# Reading a nanobody interface with a DUF1801 protein

The target is a DUF1801 domain-containing protein from Actinomycetota.

Target sequence: MSSKQVTAHLAKLPQPQKSTLQELRKSILEVIPEAEEVISYGFPGYRINGKIICGFDAFKNHCSFFPHSSLVIPELEKELLNYKTSKGALQFAVDKPLPKSLVRKLIKTRMRLLAETK

Starting nanobody, numbered sequentially along the chain: EVQLLESGGGEVQPGGSLRLSCAASGFTISDYLVSWYRQAPGKQREWVSTITDEGLTNYAESVKGRFTISRDNAKNTLYLQMSSLRAEDTAVYYCAKPKEDFGMDDYEDSEYWGQGTLVTVKP

The predicted pose of the binder on its target:
Amino acid sequence: MSSKQVTAHLAKLPQPQKSTLQELRKSILEVIPEAEEVISYGFPGYRINGKIICGFDAFKNHCSFFPHSSLVIPELEKELLNYKTSKGALQFAVDKPLPKSLVRKLIKTRMRLLAETK
Amino acid sequence: EVQLLESGGGEVQPGGSLRLSCAASGFTISDYLVSWYRQAPGKQREWVSTITDEGLTNYAESVKGRFTISRDNAKNTLYLQMSSLRAEDTAVYYCAKPKEDFGMDDYEDSEYWGQGTLVTVKP
Repeated sequence: MSSKQVTAHLAKLPQPQKSTLQELRKSILEVIPEAEEVISYGFPGYRINGKIICGFDAFKNHCSFFPHSSLVIPELEKELLNYKTSKGALQFAVDKPLPKSLVRKLIKTRMRLLAETK
Repeated sequence: EVQLLESGGGEVQPGGSLRLSCAASGFTISDYLVSWYRQAPGKQREWVSTITDEGLTNYAESVKGRFTISRDNAKNTLYLQMSSLRAEDTAVYYCAKPKEDFGMDDYEDSEYWGQGTLVTVKP
């Protein structure tokens, strides 16, 4: 049911956001194929062992990747120099998917930090 | 110290409106994702609405089109405007902020909570 919910969510998006986030979804599942797709806080998320690893959504003028951690973006500051960030979001253009290598770094960093946190 | 103080609850007729407020202290409300939850008697707490640090808003399906989340950053205050209220909306309403990380999932210990404010929609 959770993957159907994410599919339905993406289907409602306008282009180019739809295609851009379909590519991000693919990239996420390549890194963590074991993750459960869910809707968390009203947007798509990826859950492993009861913890949300990451999420995303689209807006009128940008897309956002949510690392679900206040620590991931600061640790990757150099890799993210060309992106606008907030404390909880990495923003990217509606027509410019995040590179697969960057998606992998974001996810791996989140998972490493989770393993280190009590 | 993080504190969340809800207010604005009360009794209302079906179809009525209320505006809930959540005064935040100990953190800057616009820096975080903040949410409303509710708990009806004998039920589990359920998510109602969220506003992200970017200003993105999302709603549970049961309240979509009837409730509006917003914030006033100058007053460090979160709001929930409720309209077209139904008996099913009767609950204690809580605002919430994630502790360290942005949205650690649905574990209860992952959020700071207020004391809650009671909304009663008469049958």

All structures and binding changes described here are computed predictions, not measurements.

## CDR1 and the acidic pair in CDR2

Q: What does D31->S, in the binder's CDR1, do to the starting design?

A: Predicted affinity is about the same. D31 lies against target K87 and forms a salt bridge with it, while serine keeps no steady contact. Binder T52 and N58 gain packing against target F43. The salt bridge appears dispensable, and the starting sequence remains the working design.

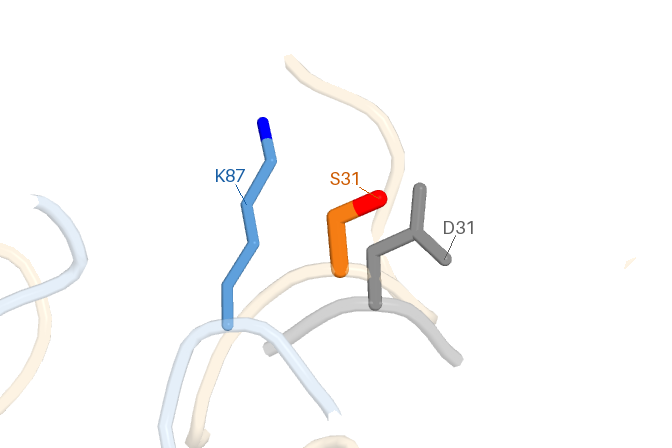
D31->S beside target K87, with the old side chain in gray, the new one in orange and the target in blue. These views use one predicted model apiece and draw its polar contacts as dashes; only those that persist from model to model count as bonds in the text.

Q: How does E54->G, which removes a side chain from CDR2, fare?

A: It comes out far behind in the prediction. Binder E54 hydrogen-bonds to target H62, S64 and Q91 and rests against A89. The mutant cannot be placed reliably on the target, but losing this polar network is the likely cause.

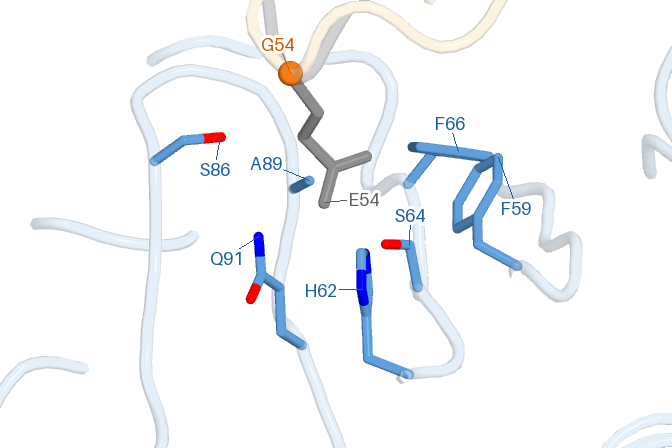
E54->G, with the mutant laid onto the earlier design's pose, among target F59, H62, S64, F66, S86, A89 and Q91.

Q: What about E54->Q, which keeps the length and removes the charge?

A: This replacement is expected to reduce affinity. Glutamine contacts target S86, A89 and Q91 and still hydrogen-bonds to Q91, but the bonds to H62 and S64 disappear, as does the salt bridge from binder D31 to target K87. The full network seems to need a carboxylate, so E54 stays.

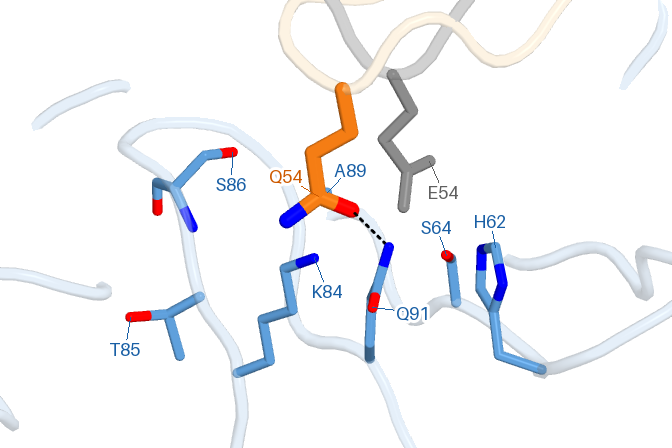
E54->Q with target H62, S64, K84, T85, S86, A89 and Q91.

Q: What follows from S35->E, at the end of CDR1?

A: Predicted affinity falls sharply. Binder S35 only grazes target Y41, and the mutant has no dependable pose from which to read new contacts. A longer, charged side chain may be hard to accommodate near that aromatic ring. Serine is retained.

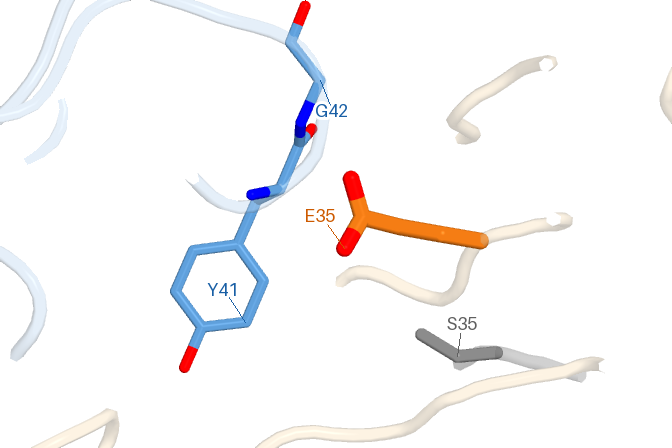
S35->E near target Y41 and G42.

Q: Back in CDR2, how does D53->N, from acid to amide, compare with the working design?

A: It is computed to be unfavorable. Binder D53 hydrogen-bonds to target S86 and to the backbone of K87 and G88, all in one loop. The mutant's placement is uncertain, but a carboxylate accepts hydrogen bonds through both oxygens, and exchanging one for a donor group could spoil the match.

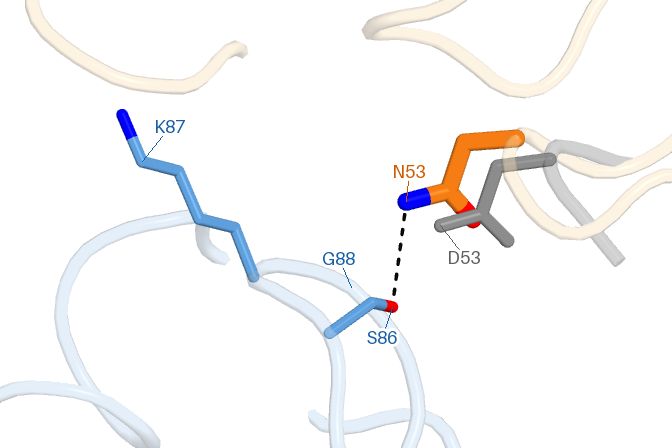
D53->N beside target S86, K87 and G88.

Q: And D53->S, which puts a small hydroxyl there?

A: This mutant also comes out behind in the prediction. Serine merely brushes target S86, G88 and A89, and is probably too short to reproduce aspartate's hydrogen bonds. Although binder T52 gains contact with target F43, the working design keeps D53.

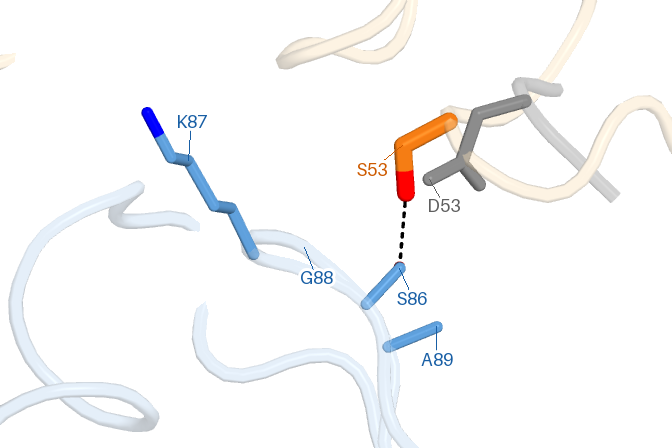
D53->S with target S86, K87, G88 and A89.

## CDR3 and CDR2, along the target's loops and aromatic residues

Q: What happens when D101->E lengthens an acidic side chain in CDR3?

A: Predicted affinity hardly moves. Binder D101 hydrogen-bonds to the backbone of target S70, whereas glutamate makes only glancing contact with target L71, R110 and T117. Binder T52 and N58 settle against target F43. The lost bond may be minor or compensated, and the replacement is not carried forward.

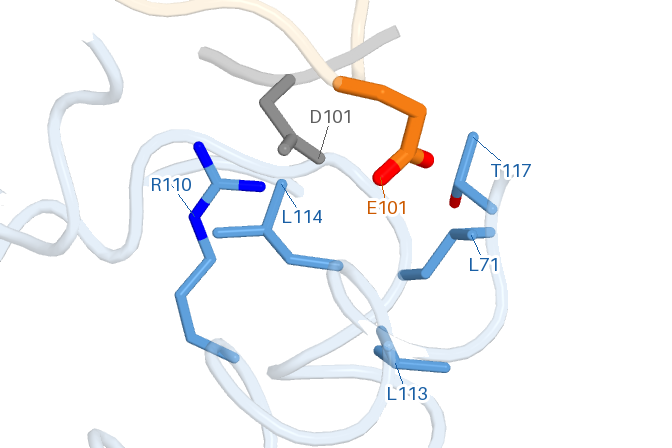
D101->E, with the old binder laid onto the new pose, near target L71, R110, L113, L114 and T117.

Q: What is the effect of L56->G, which strips a hydrophobic side chain from CDR2?

A: It is expected to enhance affinity. Leucine rests on target F59, which glycine scarcely reaches. Elsewhere, binder T52 gains packing with target F66 and binder D105 forms a salt bridge with target R47, while binder N58 loses its hydrogen bond to the backbone of target Y41.

The local contacts do not explain the gain, though removing leucine's bulk may let the nanobody seat differently. The working design now carries G56.

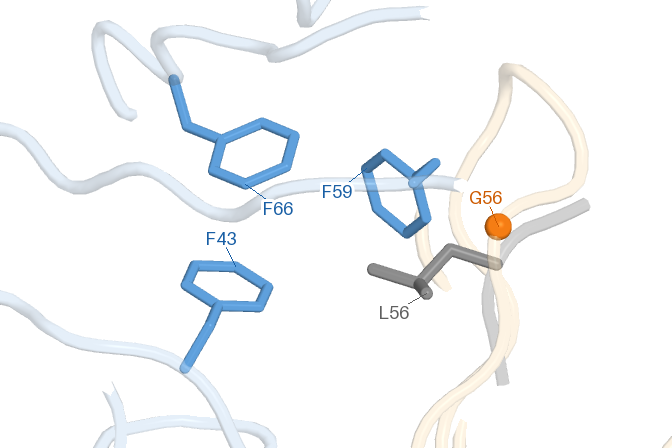
L56->G among target F43, F59 and F66.

Q: With G56 in place, what does G103->Y in CDR3 do?

A: The mutant is about level with the working design in the prediction. Binder G103 makes a backbone-to-backbone hydrogen bond with target I52, while tyrosine lies against target K51 instead. One contact plausibly offsets the other, and G103 stays.

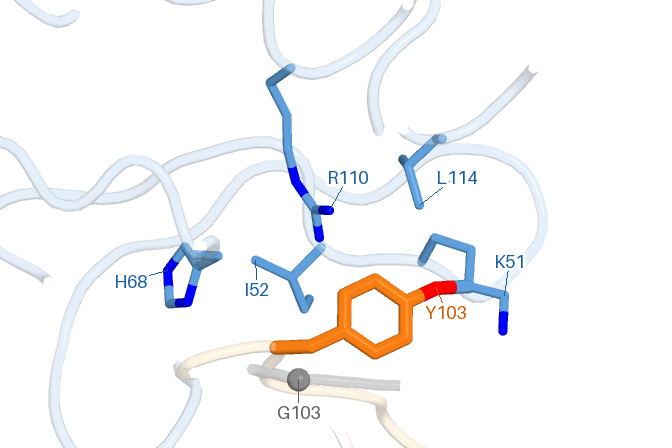
G103->Y, with the old binder laid onto the new pose, near target K51, I52, H68, R110 and L114.

Q: How does D53->N fare now that CDR2 contains G56?

A: Predicted affinity falls. Asparagine touches target G88 but lacks aspartate's hydrogen bonds to that loop, and binder N58 loses a bond to the backbone of target G42. Matching aspartate's shape appears insufficient, so D53 is kept.

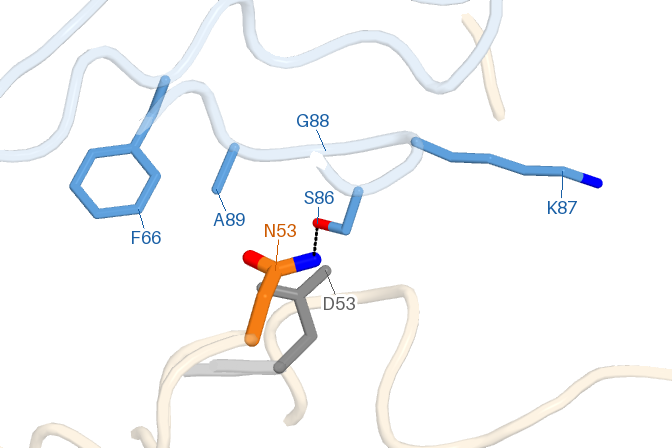
D53->N with target F66, S86, K87, G88 and A89.

## CDR3 around target Y41

Q: What comes of E111->L, which exchanges an acid for a hydrophobic residue late in CDR3?

A: The replacement is computed to be favorable. Binder E111 both packs against and hydrogen-bonds to target Y41, and leucine keeps only the packing. However, binder P98 and D106 now also meet that tyrosine, and binder Y107 gains a hydrogen bond to target R47.

A closer, less polar enclosure of the ring may be worth more than the lost bond. L111 joins G56 in the working design.

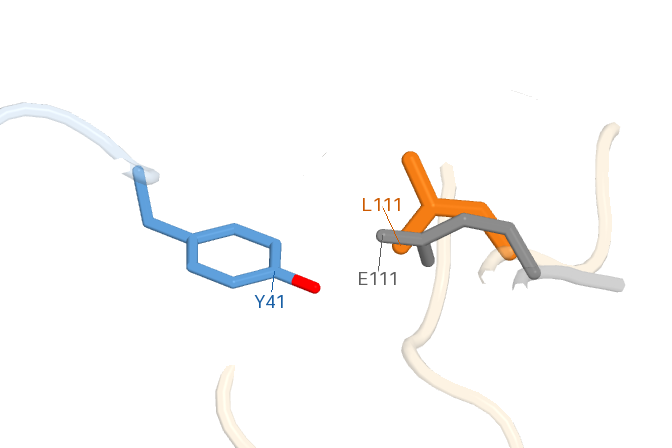
E111->L beside target Y41.

Q: What does a similar exchange in CDR3, D105->I, produce?

A: It comes out behind in the prediction. In the working design, binder D105 hydrogen-bonds to target S40, forms a salt bridge with R47, touches I52 and bonds to Y41 through its own backbone. Isoleucine trades these for packing against target Y41 and H68. Binder E54 gains packing with target Q91, but binder D106 leaves target Y41.

Nonpolar contact probably cannot repay the polar interactions lost here, and D105 stays.

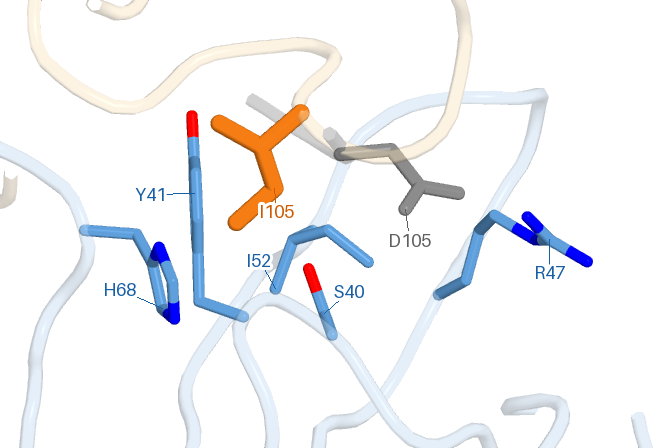
D105->I with target S40, Y41, R47, I52 and H68.

## CDR2 facing the target's S86 loop and F59

Q: What does D53->E do, keeping the charge on a longer side chain?

A: It is expected to reduce affinity. Glutamate contacts target G88 and bonds to its backbone, but the bonds to S86 and K87 are gone. Binder D31 loses its salt bridge to target K87, and binder E54 its hydrogen bond to target Q91. Reach seems to matter as well as charge, and the mutant is set aside.

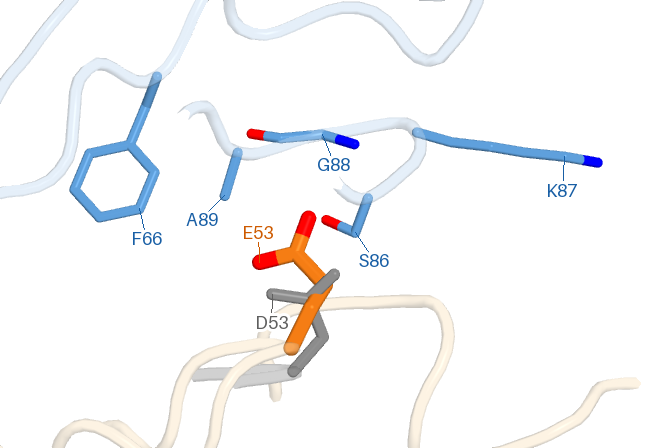
D53->E among target F66, S86, K87, G88 and A89.

Q: How does G56->V, which adds a small branched side chain to CDR2, compare?

A: Predicted affinity rises. Valine restores the packing against target F59 that glycine lacks. Framework residue Y37 of the binder now contacts and hydrogen-bonds to target Y41, and binder N58 regains its bond to that residue's backbone. In exchange, binder N58 loses a hydrogen bond to target D57, binder E61 a salt bridge to target K12, and binder P98 its contact with target Y41.

Valine may be large enough to reach F59 without leucine's possible crowding. The working design now carries V56 and L111.

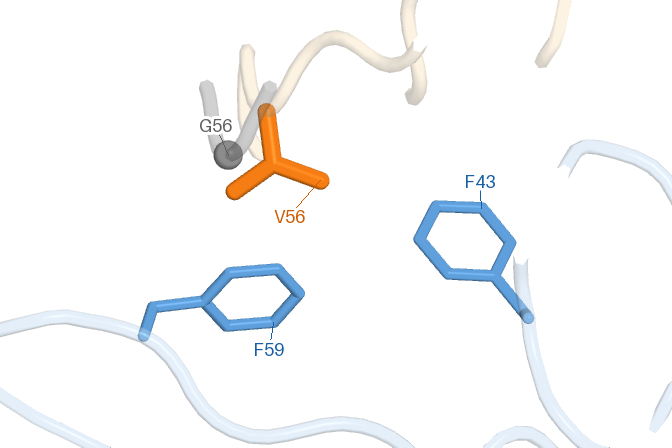
G56->V beside target F43 and F59.

Q: On this background, what follows from making position 53 nonpolar with D53->L?

A: The replacement is computed to be strongly unfavorable. Leucine only skims target K87 and G88, and its side chain cannot hydrogen-bond to the loop. Next door, binder E54 loses its bonds to target H62, S64 and Q91 and bonds to S86 instead.

Binder V56 gains contact with target F43, and the backbone of binder D105 bonds to target Y41, but these do not compensate. D53 is retained, and it may help hold its neighbor in position.

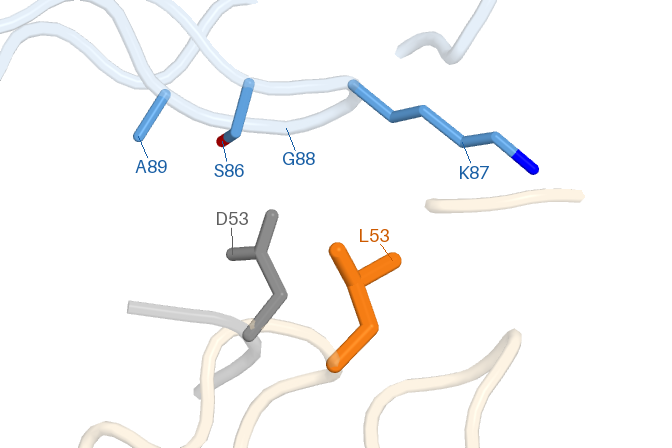
D53->L with target S86, K87, G88 and A89.

Q: How does D53->S fare alongside V56 and L111?

A: It comes out far behind in the prediction, a larger setback than in the starting design. Serine holds no lasting contact with the target. Binder E54 loses its bond to target H62, and binder Y37 loses both its bond and its packing with target Y41.

New contacts link binder V56 to target F43, the backbone of binder D105 to target Y41, and binder D106 to target S40. These scattered changes suggest that the interface shifts without aspartate's hold on the loop. The working design is unchanged.

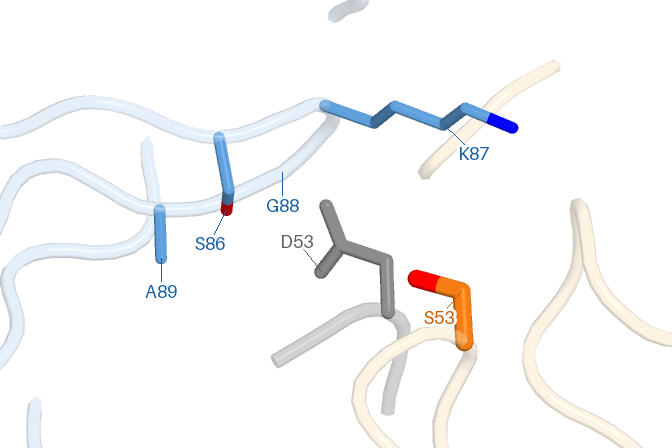
D53->S beside target S86, K87, G88 and A89.

## The interface as a whole

The best design overall carries L56->V, reached by way of glycine, and E111->L. It comes out far ahead of the starting nanobody in the prediction, with a confidently modelled interface.

Final sequence: EVQLLESGGGEVQPGGSLRLSCAASGFTISDYLVSWYRQAPGKQREWVSTITDEGVTNYAESVKGRFTISRDNAKNTLYLQMSSLRAEDTAVYYCAKPKEDFGMDDYEDSLYWGQGTLVTVKP

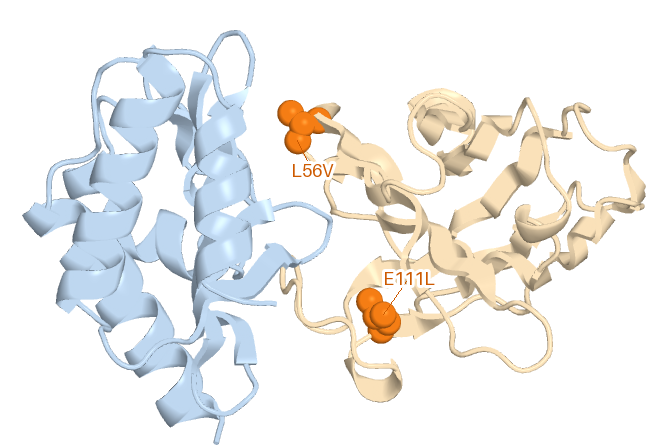
The whole final complex, with the target in pale blue, the binder in pale orange and the side chains that differ from the start as orange spheres.

The predictions favor an acidic pair in the binder's CDR2. Aspartate at 53 holds the target loop from S86 to G88, and asparagine, serine, glutamate and leucine all fall behind it. Glutamate at 54 links target H62, S64 and Q91, and neither glutamine nor glycine matches it. At binder position 56, compact valine is favored against target F59, although it is compared directly only with glycine.

Around target Y41, the predictions favor a largely hydrophobic and aromatic surround, supplied in the final model by binder L33, Y37, W47 and M104, with D106 also touching the ring. Leucine is preferred to glutamate at binder 111, while glutamate at 35 is best avoided. Binder F102 adds packing along the target's H68 and K87 loops, though no mutant tests it.

Added hydrophobicity is not favored everywhere. Binder 105 is predicted to do better as aspartate, which pairs with target K51 in the final model, than as isoleucine. Binder positions 31, 101 and 103 tolerate the replacements tried. Overall, the predictions favor preserving the carboxylates at 53, 54 and 105 while adjusting nonpolar fit near target F59 and Y41.